Interviewer: A phenylalanine on a strand of our target, a USP domain-containing protein from Fomitopsidaceae, meets both a loop and a helix of the starting minibinder.

The target sequence is MAFNVYQADNTKLGKNITVPTSQGQVDYQLVGVIYYGGHHFTCRIITPDGHIWMNDGRTMGGKCEYDGKVKVSEIDRLKSLGSRNMTVAVYLRVL

The binder starts as MSVLRILFKVETPDGEARPFEFDIDASSRRKSALRVVFALAEAAYEFDPEVRQDLANALQVILLVVADLPPSGSGSVERLREAAERVSRRS

Backbone model:
């Protein structure tokens, strides 16, 4: 598995991205987003079928809370979580 | 063989983005993922310790859940929930 992480304020968010390599094109699927604001990081985890889990380490420790399901047309919803904006996007290589 | 790669950019106080790239052996993904989490948190040394801990926690949650997914990527909601719960017990 391989990840490709982007800084949010300069990056289009996509459920799937394709990255050229010396061996050809490699596909990635969005699996996580990290948000920052007010001196605090939070995150979301996205499953292949579009379900979302949220974590706030200060209030939840390592526990996650279900945060609904996202459609492809709604992917831009993941650019923020409350007052915090996306700063890191985590992608998993699709084999 | 699955290789976990993280391309990560962290803006430093001087405005420079720093790329990080990690490979994780599929056979020991949980330990390798934790090492990646702490390495990234240390690279963000310019934040307050409390903020660095928040970043490390967020990365840990994502990477440990992903590291427990089956290689085929056919994991169910139940398996993802179980992985998230497992991470919760380890934090």
């Amino acid at each position: 598995m391989a990840f490709n992480v982007y800084q949010a304020d300069n990056t289009k968010l996509g459920k799937n991205i394709t990255v050229p390599t010396s061996q050809g094109q490699v596909d990635y699927q969005l699996v996580g987003v990290i948000y920052y604001g007010g001196h605090h990081f939070t995150c979301r985890i996205i499953t292949p079928d579009g379900h979302i889990w949220m974590n706030d380490g200060r209030t939840m420790g390592g526990k996650c809370e279900y945060d609904g399901k996202v459609k492809v047309s709604e992917i831009d919803r993941l650019k923020s979580l409350g007052s915090r904006n996306m700063t890191v996007a985590v992608y998993l290589r699709v084999l | 063989m699955s290789v976990l790669r993280i391309l990560f950019k962290v803006e430093t106080p001087d405005g420079e983005a720093r790329p990080f790239e990690f490979d994780i052996d599929a056979s020991s993904r949980r330990k390798s993922a934790l090492r990646v989490v702490f390495a990234l948190a240390e690279a963000a040394y310019e934040f307050d310790p409390e903020v660095r801990q928040d970043l490390a926690n967020a990365l840990q949650v994502i990477l440990l859940v992903v590291a427990d997914l089956p290689p085929s990527g056919s994991g169910s909601v139940e398996r993802l929930r179980e992985a998230a719960e497992r991470v919760s017990r380890r934090s």

Designer: That is target F41, beside the binder's second helix. All the structures and binding effects we discuss are computed, and none is measured.

Interviewer: Each step alters the incumbent, the best binder so far. What does N57L do in helix 2?

Designer: It is predicted to bind worse, so the start stays. Binder N57 has no stable contact, and the variant cannot be placed reliably, leaving the cause unclear.

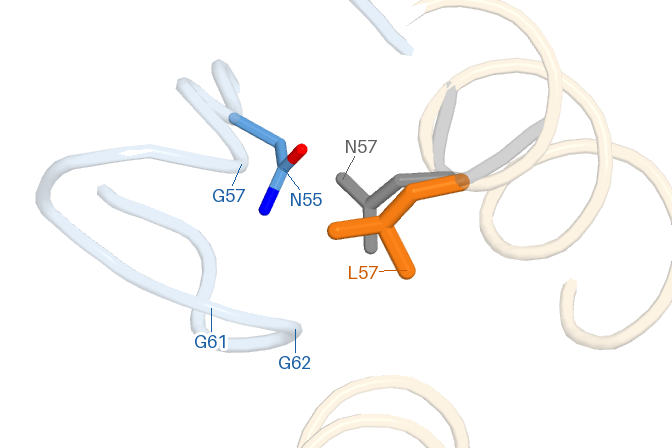
N57L near target N55 and G57, with the old side chain gray, the new orange and target residues blue. Each close-up shows one of several predicted models, with close polar atoms joined by dashes; a bond that most other predictions lack is treated as absent in the text.

Interviewer: And L4V/L63K, in strand 1 and helix 2?

Designer: Predicted binding is far weaker, and both are dropped. Binder L4 rests against target L92, while L63 has no regular partner. The variant's position is uncertain, so neither substitution can be singled out.

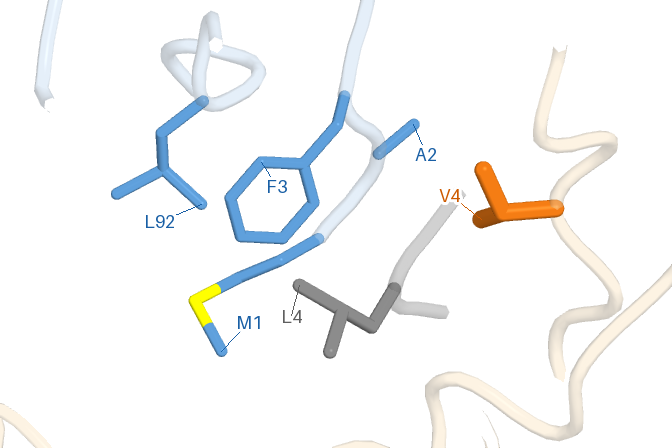
L4V laid onto the earlier pose, near target F3 and L92.

Interviewer: What about K9I in strand 1?

Designer: It is computed to be favorable and becomes the incumbent. Where lysine made no lasting contact, isoleucine meets target V5, Y6 and Y91, and its backbone hydrogen-bonds to that of A89. The binder shifts, adding a backbone bond to target T87 but losing a salt bridge to R58. A hydrophobic, strand-favoring residue probably helps the two proteins pair their strands.

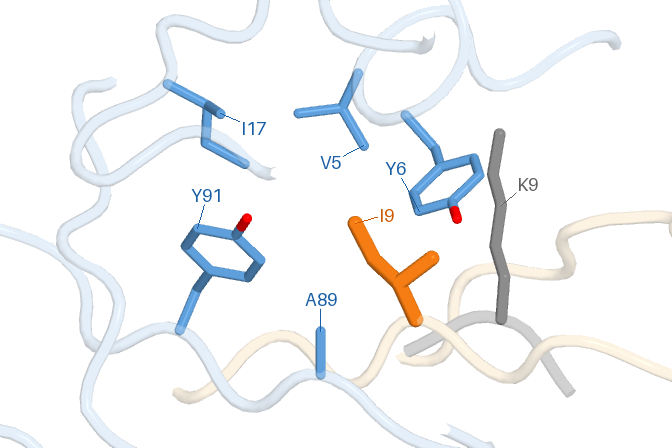
K9I near target V5, Y6, A89 and Y91, with the old binder laid onto the new pose.

Interviewer: Along that strand, L7I/F8H?

Designer: The pair is predicted to bind worse and is discarded. Position 7 loses target F3, V5, Y28 and its backbone bond to Y91, while position 8 loses target V90. The pose shifts and the bonds to target T87 go too, suggesting disrupted strand pairing.

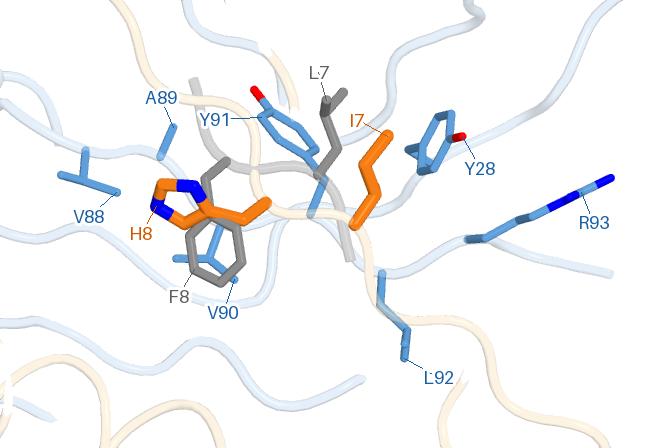
L7I/F8H beside target Y28, V88, V90 and Y91.

Interviewer: How does F8A/V66I fare?

Designer: It is more likely to bind, by the model, and both stay. Alanine only grazes target V88 and V90, where phenylalanine packed. In helix 2, I66 keeps target V31 but loses L92. Contacts appear elsewhere, including binder L80 with target V31, so the binder may settle better, though the credit cannot be divided.

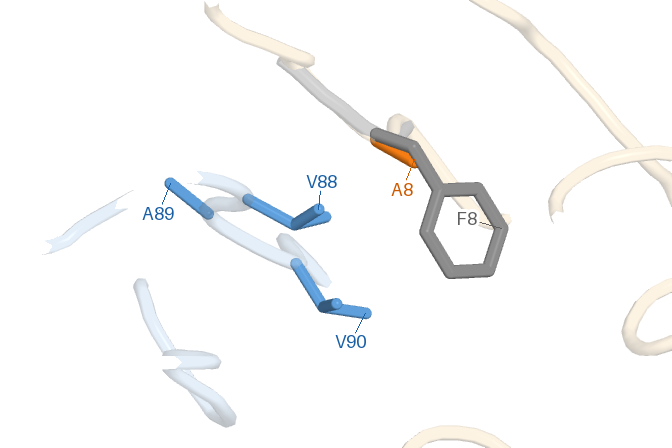
F8A beside target V88, A89 and V90.

Interviewer: What happens with L7W?

Designer: Modelled binding weakens sharply, so leucine stays. Tryptophan keeps the backbone bond to target Y91 and reaches I17 and V19, but the strand loses target Y6 and its backbone bond to T87. The bulky ring may gain local packing at its neighbors' expense.

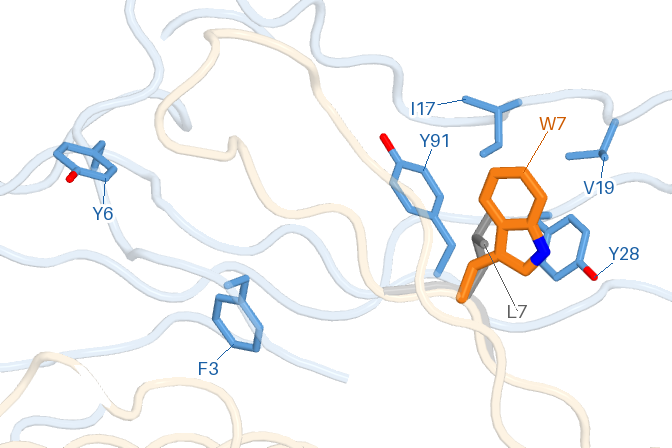
L7W among target I17, V19, Y28 and Y91.

Interviewer: And D54V/V87E, in helices 2 and 3?

Designer: That is computed to be strongly unfavorable and is rejected. Binder D54 hydrogen-bonds to target H40 and the F41 backbone, which valine's side chain cannot do. Position 87 also loses its packing and backbone bond with target C64. Either loss could matter.

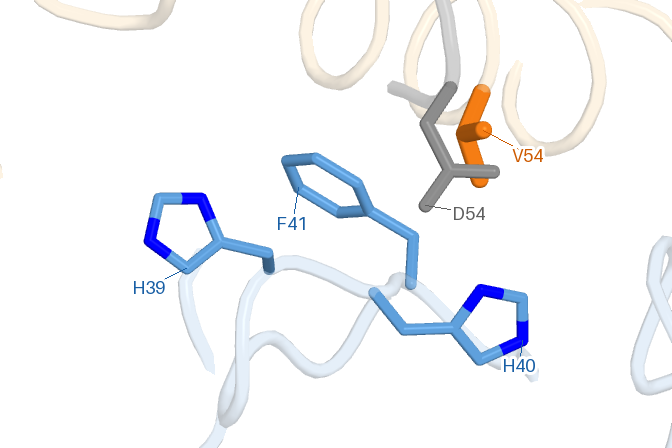
D54V beside target H39, H40 and F41.

Interviewer: What of A17V/V51D, in strand 2 and helix 2?

Designer: This design is predicted to bind better and takes over. Binder V51 lay against target Y36 and F41, whereas aspartate hydrogen-bonds to Y36 and H39. Position 17 loses target Y6 here. Satisfying those polar ring groups plausibly helps, although V51D is never tested alone.

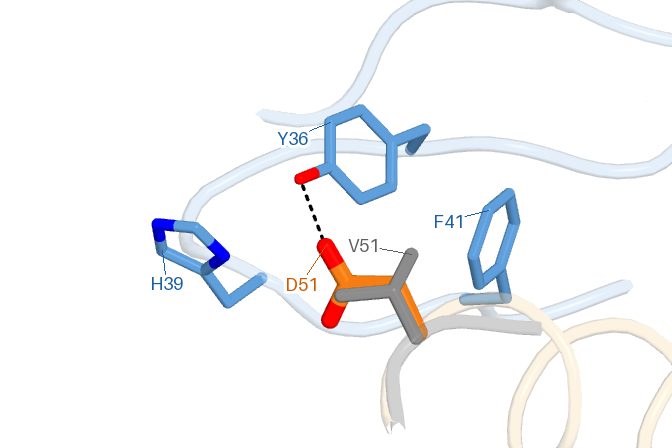
V51D with target Y36, H39 and F41.

Interviewer: Then E11R/F47Y?

Designer: Together they are predicted to strengthen binding, and both carry forward. Strand position 11 keeps its backbone bonds to target T87, and loop position 47 has no persistent contact either way. Binder R89 gains a backbone bond to target C64, but the local contacts don't explain the gain.

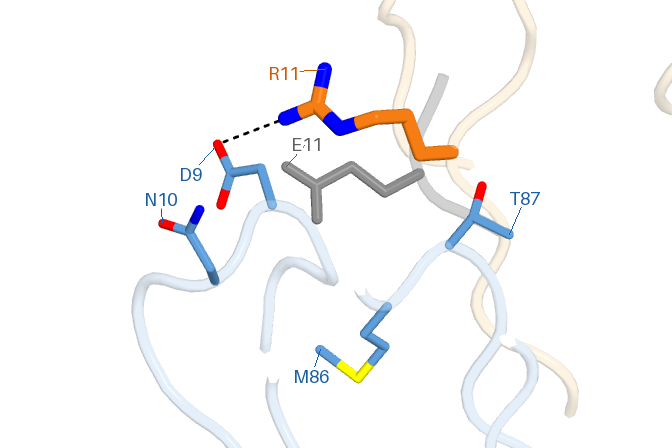
E11R near target D9, N10 and T87.

Interviewer: How about D54E/R81E?

Designer: The model makes binding less likely, so the incumbent holds. Binder E54 still bonds to target H40, but not to the F41 backbone. In helix 3, R81E trades a salt bridge with target D49 for likely repulsion and loses a hydrogen bond to H51.

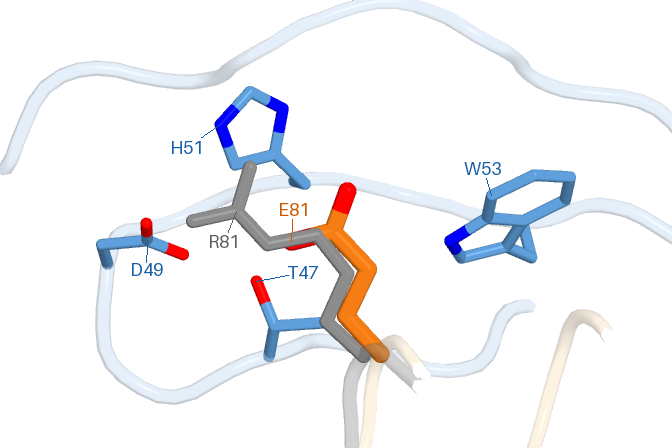
R81E near target T47, D49 and H51.

Interviewer: What does A8Y/E21W do in the strands?

Designer: It is predicted to bind far worse and is set aside. Both positions go from glancing to fuller contact, tyrosine with target V88 and V90, tryptophan with target V19 and Y28. Yet binder Y45 loses target F41, and binder A58 loses target I34. The added bulk may unsettle packing elsewhere.

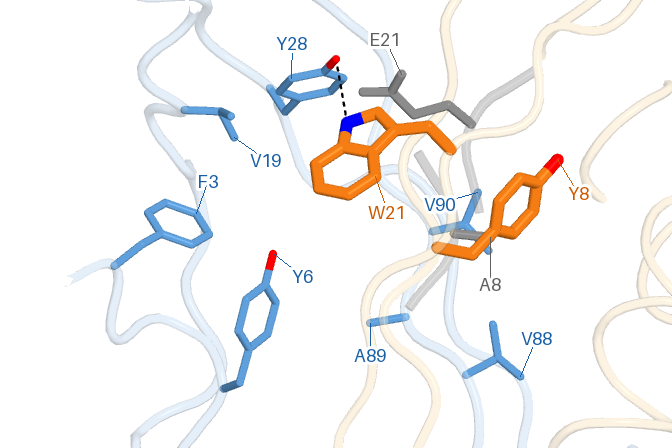
A8Y/E21W with target V19, Y28, V88 and V90.

Interviewer: And R5Y/D54R?

Designer: It is computed to be unfavorable, so neither stays. In strand 1, tyrosine keeps the backbone bond to target R93 and removes a neighboring like charge. But binder R54 loses the hydrogen bonds to target H40 and F41, which may outweigh that relief.

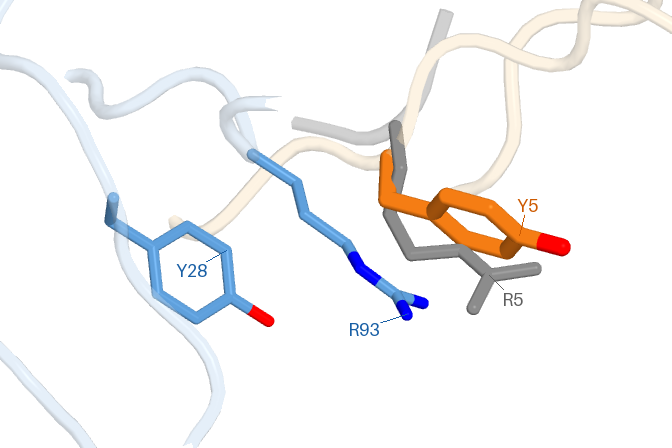
R5Y beside target Y28 and R93.

Interviewer: Within helix 2, L59F/V61D?

Designer: Predicted binding falls steeply, and the pair is dropped. Phenylalanine keeps target I34 and adds V90. Aspartate hydrogen-bonds to target N55 but gives up valine's packing against C43. Placing a charge beside this hydrophobic patch may be costly, as may the larger ring.

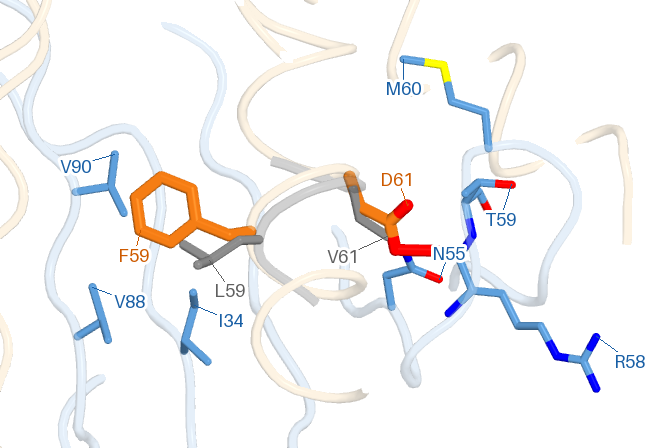
L59F/V61D near target I34, N55 and V90.

Interviewer: What about R5F/L63S?

Designer: It is much less likely to bind, by the model, so the incumbent remains. Phenylalanine preserves the backbone bond to target R93, while serine loses leucine's faint touch on target V90. Those changes explain little, though binder L63 might support the fold.

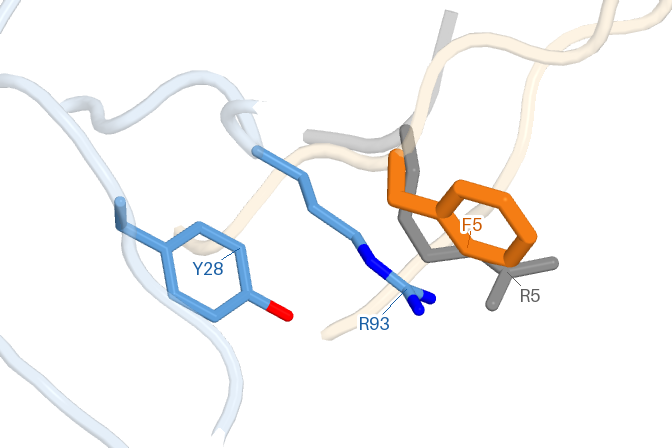
R5F beside target Y28 and R93.

Interviewer: And R5F/I62L?

Designer: Predicted binding is essentially unchanged, and neither is adopted. Position 5 again holds target R93. Leucine keeps target G32 and V90, exchanging I34 and C43 for I45. Since R5F is tolerated here, L63S looks the likelier culprit in the previous step.

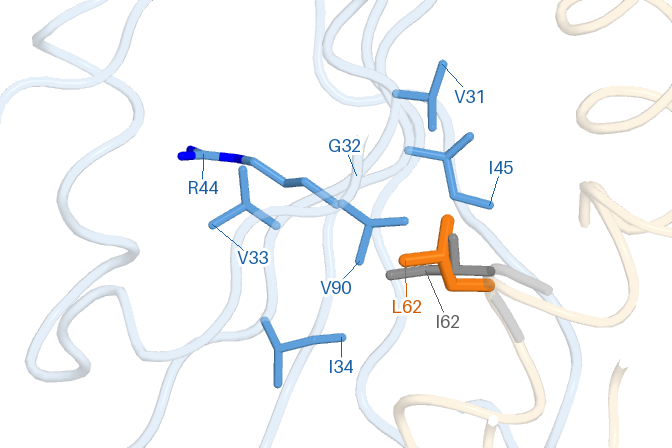
I62L among target G32, I34, I45 and V90.

Interviewer: What comes of P19S/A84I?

Designer: The pair is predicted to bind better and makes the new incumbent. In strand 2, serine swaps proline's contact with target F3 for a hydrogen bond to the M1 backbone. In helix 3, alanine touched only target W53, while isoleucine also reaches I45 and C64, apparently filling hydrophobic space. Either could contribute.

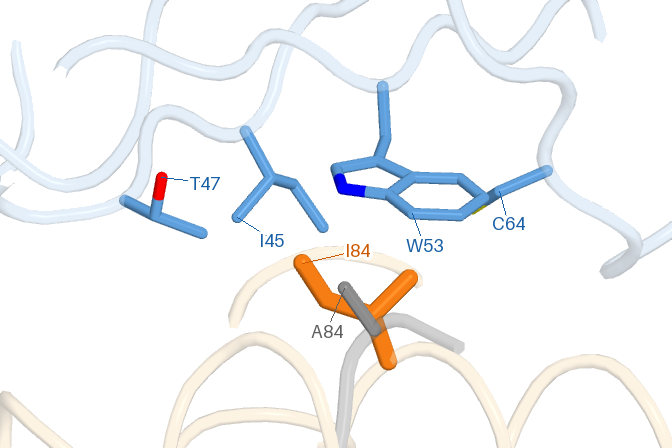
A84I with target I45, W53 and C64.

Interviewer: And I6F/F38R, in strand 1 and helix 1?

Designer: They are predicted to weaken binding greatly and are rejected. Binder I6 only brushes the target, whereas phenylalanine presses against target V31 and L92, and the pose shifts. Position 38 makes no consistent contact before or after, so any harm from arginine may come through the binder's fold.

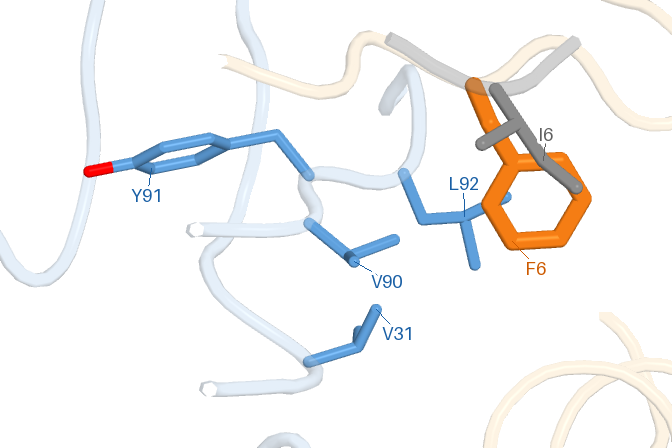
I6F near target V31 and L92.

Interviewer: Which design comes out best?

Designer: The one carrying F8A/K9I/E11R/A17V/P19S/F47Y/V51D/V66I/A84I. It is predicted to bind far better than the start, with a confidently modelled interface.

Its sequence is MSVLRILAIVRTPDGEVRSFEFDIDASSRRKSALRVVFALAEAAYEYDPEDRQDLANALQVILLVIADLPPSGSGSVERLREAIERVSRRS

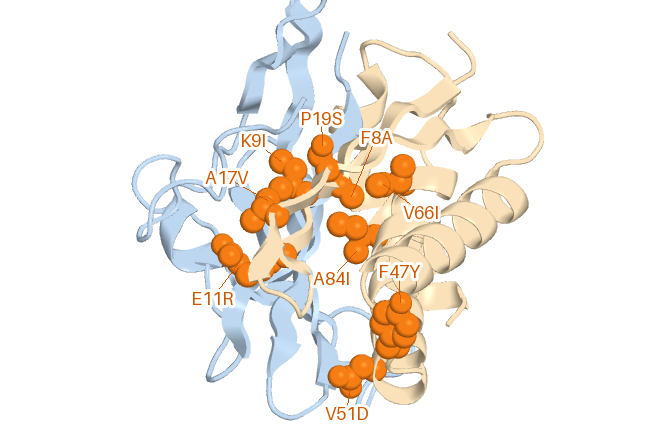
The final complex, with the target pale blue, the binder pale orange and substituted side chains as orange spheres.

Interviewer: So what does this target want from a binder?

Designer: The predictions favor a strand whose positions 5, 7, 9 and 11 pair with the backbone of target R93, Y91, A89 and T87, with leucine at 7, isoleucine at 9 and probably a small residue at 8. They favor aspartates at binder 51 and 54, hydrogen-bonding around target Y36, H39, H40 and F41. Aliphatic side chains at binder 55, 59, 61, 62, 66 and 84 cover the patch around target V31, I34, C43 and I45.

They disfavor tryptophan at binder 7. With less certainty, because these substitutions come in pairs, they also disfavor large rings at 6, 8 or 21, replacing D54, polar residues at 61 or 63, and an acid facing target D49.